# A nanobody against formate dehydrogenase subunit delta

The target, formate dehydrogenase subunit delta from *Pseudonocardia*: MKREESSIPTNVRMANDLAPYVRHFPAAVAHVELAEYLRRYWDSRMRLALFAQIDADQSGSDPLVLAAVALLRGQGTSLPDGP

The starting nanobody: QVQLQESGGGLVQAGGSLRLSCAASGSTSGINYRGWYRQAPGKQRELVAVIGLVATNYADSVKGRFTISRDNAKNTVYLQMDSLRPEDTAVYYCNAVDFSPRIVEYWGQGTQVTVSS

Predicted structure:
Amino acid sequence: MKREESSIPTNVRMANDLAPYVRHFPAAVAHVELAEYLRRYWDSRMRLALFAQIDADQSGSDPLVLAAVALLRGQGTSLPDGP
Amino acid sequence: QVQLQESGGGLVQAGGSLRLSCAASGSTSGINYRGWYRQAPGKQRELVAVIGLVATNYADSVKGRFTISRDNAKNTVYLQMDSLRPEDTAVYYCNAVDFSPRIVEYWGQGTQVTVSS
Repeated sequence: MKREESSIPTNVRMANDLAPYVRHFPAAVAHVELAEYLRRYWDSRMRLALFAQIDADQSGSDPLVLAAVALLRGQGTSLPDGP
Repeated sequence: QVQLQESGGGLVQAGGSLRLSCAASGSTSGINYRGWYRQAPGKQRELVAVIGLVATNYADSVKGRFTISRDNAKNTVYLQMDSLRPEDTAVYYCNAVDFSPRIVEYWGQGTQVTVSS
């Protein structure tokens, strides 16, 4: 059973709320904008909580948030056989 | 609270140029995303240009003619409008988005741009 958006984990919900504002940018760079915002304005505790919440359940996360998190963690730039 | 003040609008002949400015004052440290919108009579407000932390984007109708930029020391964004056309005639509004502690959008009162043929 799917839950309402208000039951989405807090850091995921906060990150999802930012996604509409970066969608004004070209698709190739929208996730870079979001990642840069999270790097500059979220502290490490907030970012780590977001990562843990996504790792526990990716449902409810905006695709741009997932892409931005992948960029922040370096997984999108890692060698092919490792994180 | 944030206040936005547009300036630089006016009357210009087709092919001419104008530079709009949008100065922000007040609690500006959380303002990360700035944009320009326009509204012609009888039409809906439309996005013209947006500037974020690392990227910009433009409406297709203005690409190559308009340039958004900002001066963070002055808390001001600019819209350089070149090769103006009569269809660019509109009230131009600047906007700013503050994400913290909650998402708030701020709007200026608008500045008229009129392009005569």

The site is largely helical, with aromatic residues (Tyr21, Phe25, Tyr37, Tyr41) alongside acidic ones (Asp17, Glu33, Glu36). All three nanobody CDRs meet it.

Every structure and binding outcome here is computed rather than measured. Each round mutates the reference, the best nanobody so far, and numbering is sequential along each chain.

## Round 1: tyrosine 33 to phenylalanine, valine 97 to isoleucine, glutamate 105 to aspartate

The triple variant is predicted to perform worse than the reference. In CDR1, Phe33 lacks the hydroxyl that bonded to target Glu33. In CDR3, Ile97 still meets target Tyr21, but the shorter Asp105 loses its hydrogen bond to that residue. Either lost bond could matter.

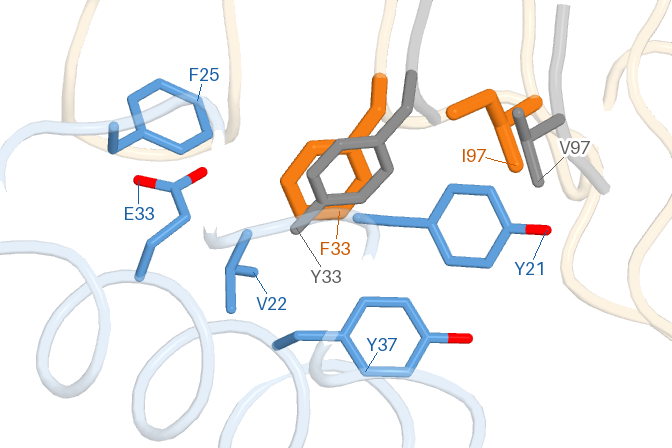
Tyrosine 33 to phenylalanine and valine 97 to isoleucine near target Tyr21, Phe25 and Glu33, with old side chains gray, new ones orange and target residues blue. Dashes in these pictures mark polar contacts in a single prediction; a bond that most other predictions lack is treated as absent in the text.

## Round 2: glycine 52 to aspartate

This CDR2 mutation hurts predicted binding. Gly52 only grazes the target, whereas aspartate presses against target Phe25 and Glu33 and hydrogen-bonds to target Tyr37. Crowding, together with repulsion from Glu33, may outweigh the added contact.

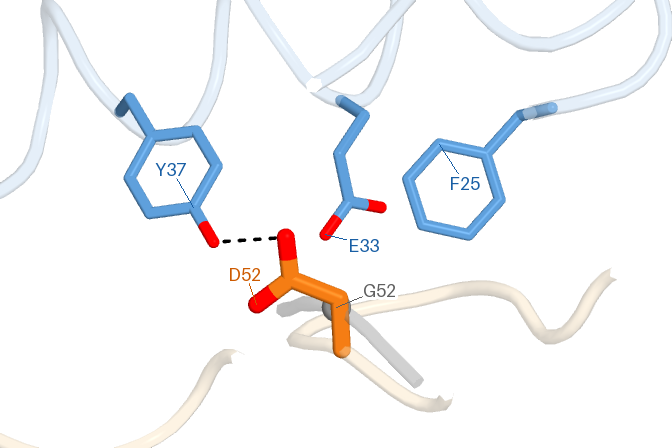
Glycine 52 to aspartate beside target Phe25, Glu33 and Tyr37.

## Round 3: asparagine 32 to lysine

Lysine at this CDR1 position yields a looser binder in the model. It still lies against target Tyr37 and Tyr41 but loses the hydrogen bond to Tyr41, while binder Leu53 parts from target Arg40. A long, charged side chain may suit this spot poorly.

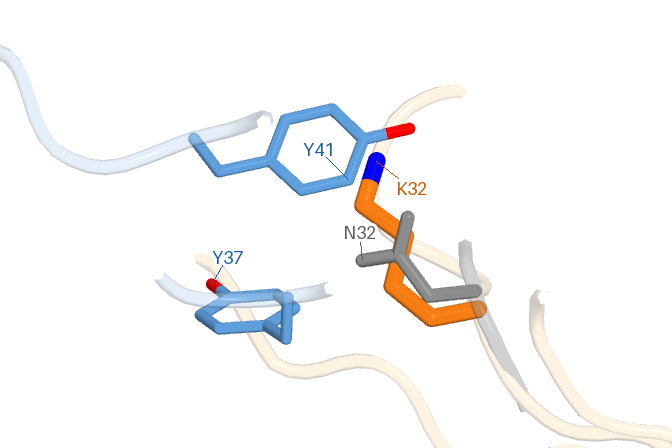
Asparagine 32 to lysine beside target Tyr37 and Tyr41.

## Round 4: glycine 52 to proline, valine 54 to isoleucine, isoleucine 103 to proline

The nanobody is expected to bind far worse. Ile54 preserves valine's contacts, and Pro103 exchanges target Asp17 for Leu18. Pro52 settles against target Phe25 and Glu33, while binder Tyr33, Val50 and Ala55 all lose Phe25. That disruption may be costly, though no single mutation can be blamed.

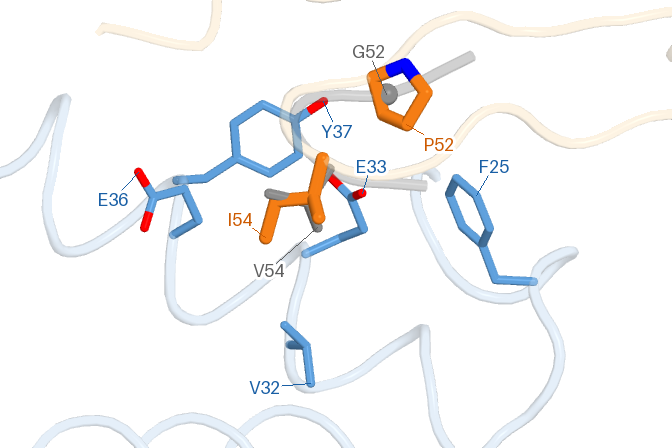
Valine 54 to isoleucine and glycine 52 to proline near target Phe25, Val32, Glu33 and Glu36.

## Round 5: tyrosine 33 to arginine, glycine 52 to glutamine, valine 54 to arginine

This variant performs far worse than the reference in prediction. The model finds no reliable way to dock it, so there are no new contacts to explain the result or apportion it among the mutations.

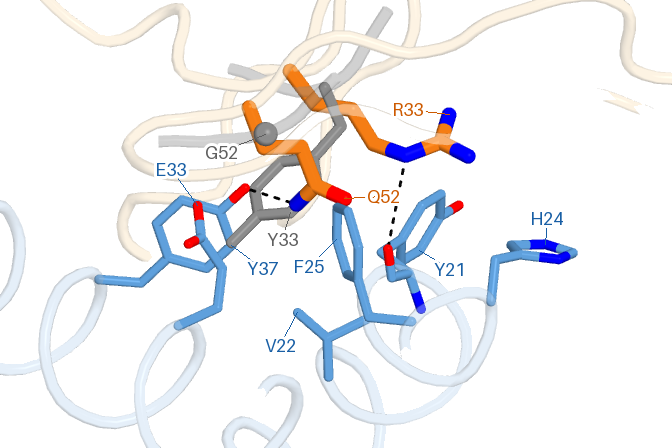
Tyrosine 33 to arginine and glycine 52 to glutamine near target Tyr21, Phe25 and Glu33.

## Round 6: tyrosine 33 to leucine

Leucine helps computed binding, and the variant becomes the reference. It gives up contact with target Val22 and the hydrogen bond to target Glu33, instead nestling against target Tyr21 and Phe25. A branched hydrocarbon apparently fits these rings well enough to make that bond dispensable.

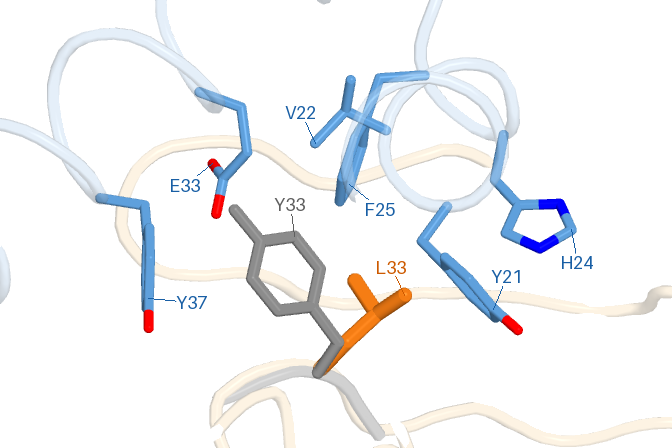
Tyrosine 33 to leucine among target Tyr21, Val22, Phe25 and Glu33.

## Round 7: leucine 33 to valine, glycine 52 to valine, leucine 53 to proline

Together these yield a much looser predicted binder, with no trustworthy placement on the target. Valine shortens position 33 and adds bulk at 52. Proline has no backbone NH, which could compromise the bond from position 53 to target Glu33. These explanations remain conjecture.

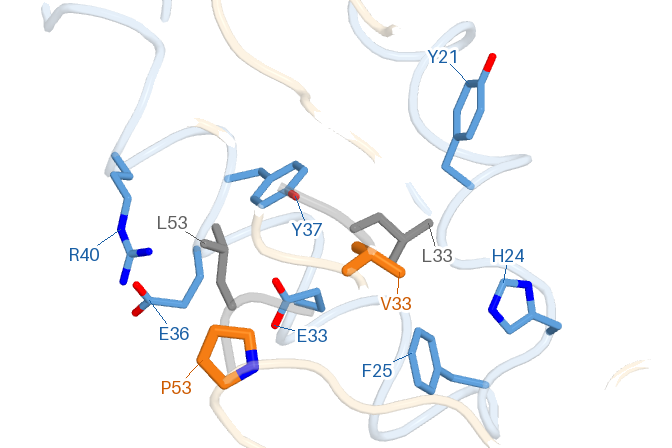
Leucine 53 to proline and leucine 33 to valine near target Phe25, Glu33, Glu36 and Tyr37.

## Round 8: threonine 56 to alanine

With alanine in this CDR2 position, the modelled nanobody ends up binding worse. Threonine only brushes target Phe25 and Pro26, and alanine brushes Phe25 alone. So small a change in contact does not explain the loss.

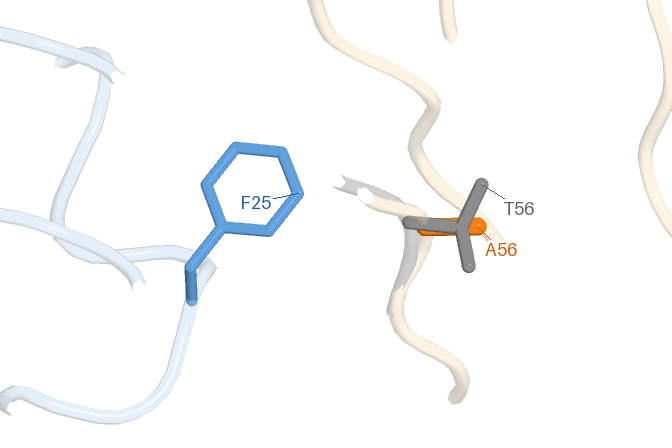
Threonine 56 to alanine beside target Phe25.

## Round 9: glycine 52 to lysine

The lysine variant is predicted to perform far worse than the reference, and its binding geometry is uncertain. A positive charge might be expected to complement target Glu33, yet both charges fare badly here. Lack of room is the likelier common cause.

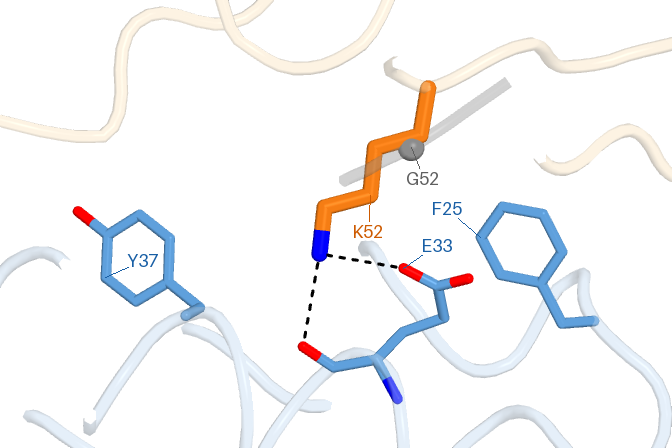
Glycine 52 to lysine near target Phe25, Glu33 and Tyr37.

## Round 10: asparagine 32 to proline, valine 54 to arginine, phenylalanine 99 to proline

The combination helps predicted binding, and all three mutations are carried forward. Pro32 stays against target Tyr37 and Tyr41 without asparagine's hydrogen bond. Arg54 leaves target Val32, keeps the backbone bond to target Glu33, and forms a salt bridge with target Glu36.

In CDR3, Pro99 trades target Tyr21 for Tyr41, retains Leu18 and Tyr37, and makes a backbone hydrogen bond to target Trp42. Binder Pro101 also gains target Met14. Charge pairing and stiffer loops are plausible benefits, but their shares cannot be separated. Arg54 also appeared in round 5, so its setting matters.

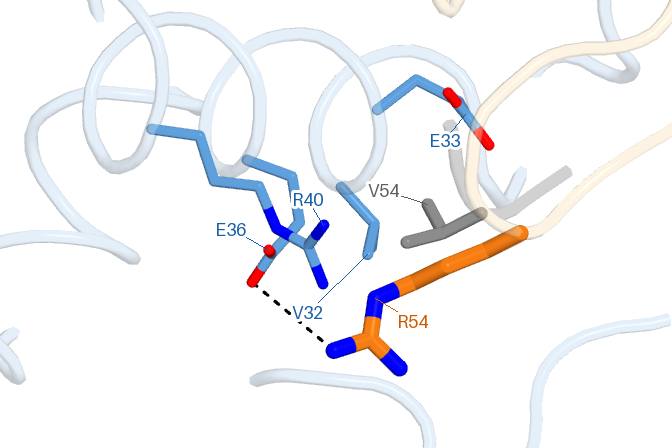
Valine 54 to arginine near target Val32, Glu33, Glu36 and Arg40.

## Round 11: proline 101 to asparagine

Asparagine in this CDR3 position yields a looser computed binder. Proline rests against target Met14, Trp42 and Met46, whereas asparagine keeps only Met46. A polar amide seems a poor substitute for a compact ring on this hydrophobic patch.

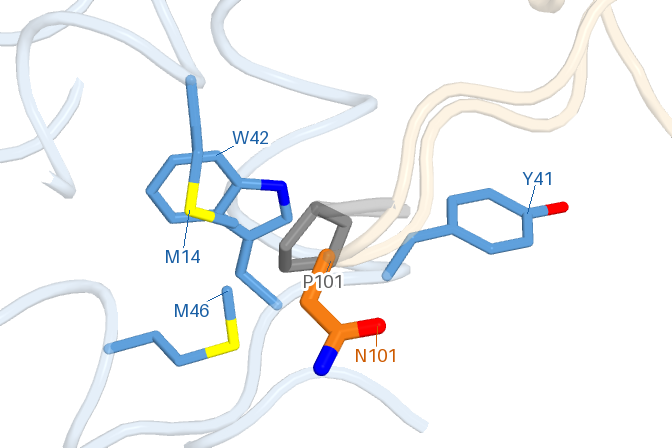
Proline 101 to asparagine near target Met14, Trp42 and Met46.

## Round 12: isoleucine 103 to valine

With valine, the nanobody is expected to bind better, and it becomes the reference. Both side chains touch target Asp17, Leu18 and Tyr21, so the contacts do not explain the gain. The smaller one may simply fit more easily.

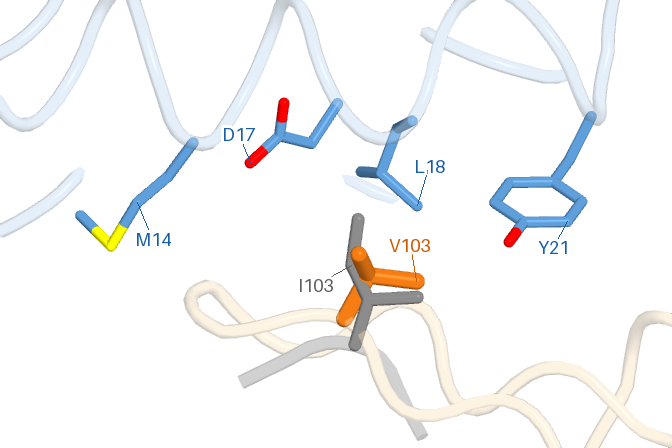
Isoleucine 103 to valine beside target Asp17, Leu18 and Tyr21.

## Round 13: glycine 52 to leucine, alanine 55 to glutamate, serine 100 to glycine

This variant performs far worse than the reference in the model. Leu52 pushes against target Phe25, Glu33 and Tyr37, while binder Leu33 loses Phe25 and Tyr37. Glu55 reaches target Val29 but loses the backbone bond to target Glu33 and brings a like charge near it. Gly100 makes only glancing contact. Crowding and repulsion may both contribute.

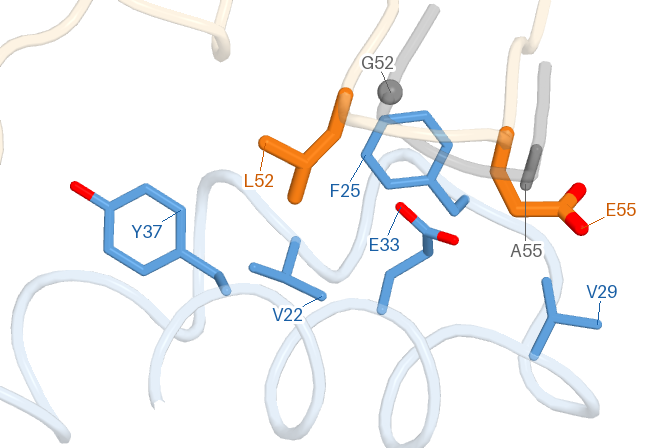
Alanine 55 to glutamate and glycine 52 to leucine near target Phe25, Val29, Glu33 and Tyr37.

## Round 14: proline 101 to arginine

Arginine greatly hurts predicted binding. Like asparagine, it retains target Met46 but loses Met14 and Trp42. Its length and charge may make it an even poorer match for this nonpolar surface.

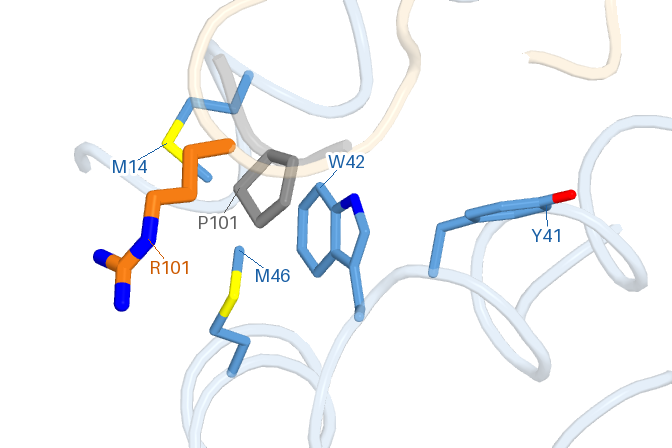
Proline 101 to arginine near target Met14, Trp42 and Met46.

## Round 15: serine 100 to tyrosine

Tyrosine here yields a much looser modelled binder. Serine scarcely contacts the target, while the new ring lies against target Tyr41, Trp42 and Met46. However, binder Pro99 loses its backbone bond to Trp42, and binder Pro101 loses Met14 and Trp42. The ring appears to displace its neighbours.

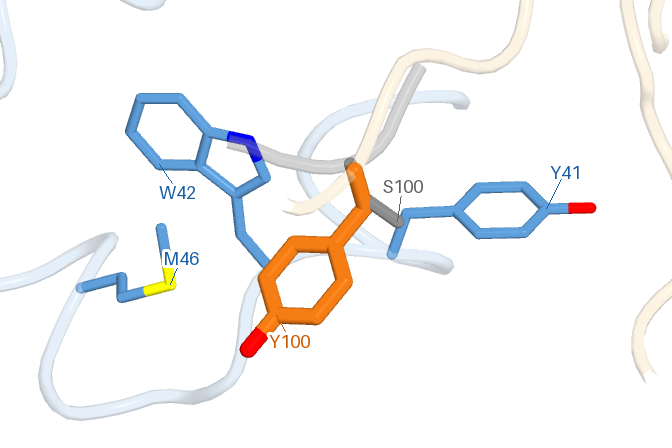
Serine 100 to tyrosine beside target Tyr41, Trp42 and Met46.

## Round 16: proline 101 to tyrosine

With tyrosine, the nanobody ends up binding worse in prediction. It keeps target Met14 and Met46 but loses Trp42, as every replacement tried here does. Proline probably supplies both a close fit to that tryptophan and a useful loop shape.

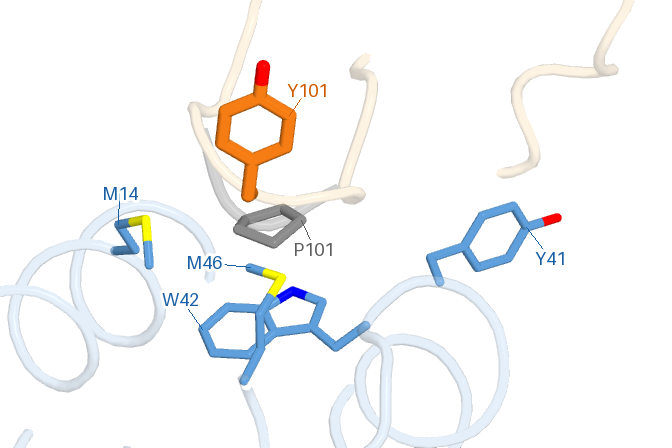
Proline 101 to tyrosine near target Met14, Trp42 and Met46.

## What this target asks of a binder

The best design comes from round 12 and is predicted, with a confidently modelled interface, to bind far better than the start. It carries the mutations to Pro32, Leu33, Arg54, Pro99 and Val103.

Its sequence: QVQLQESGGGLVQAGGSLRLSCAASGSTSGIPLRGWYRQAPGKQRELVAVIGLRATNYADSVKGRFTISRDNAKNTVYLQMDSLRPEDTAVYYCNAVDPSPRVVEYWGQGTQVTVSS

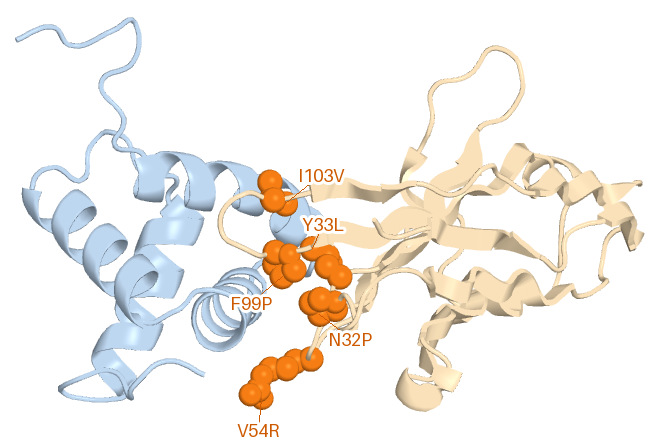
The final complex, with the target pale blue, the binder pale orange and side chains that differ from the start as orange spheres.

The predictions favor modest, nonpolar side chains against the target's aromatic face: Leu33 against Tyr21, Phe25 and Tyr37, Val103 against Leu18 and Tyr21, and Pro101 against Met14, Trp42 and Met46. Binder Pro32 and Pro99 cover target Tyr37 and Tyr41, though they are supported only in combination with Arg54.

Polar interactions complete the modelled interface. The backbones of binder residues 53 to 55 bond to target Glu33, Arg54 pairs with target Glu36, and Glu105 bonds to target Tyr21. Binder Asn57 and framework Tyr37 bond to target His24.

The predictions favor keeping Gly52, Thr56 and Pro101, and avoiding lysine at 32, bulk at 100 and negative charge near target Glu33. At positions 52 and 100, side chains that add contact with the target lower predicted binding, so a lightly touching residue is not necessarily a gap to fill.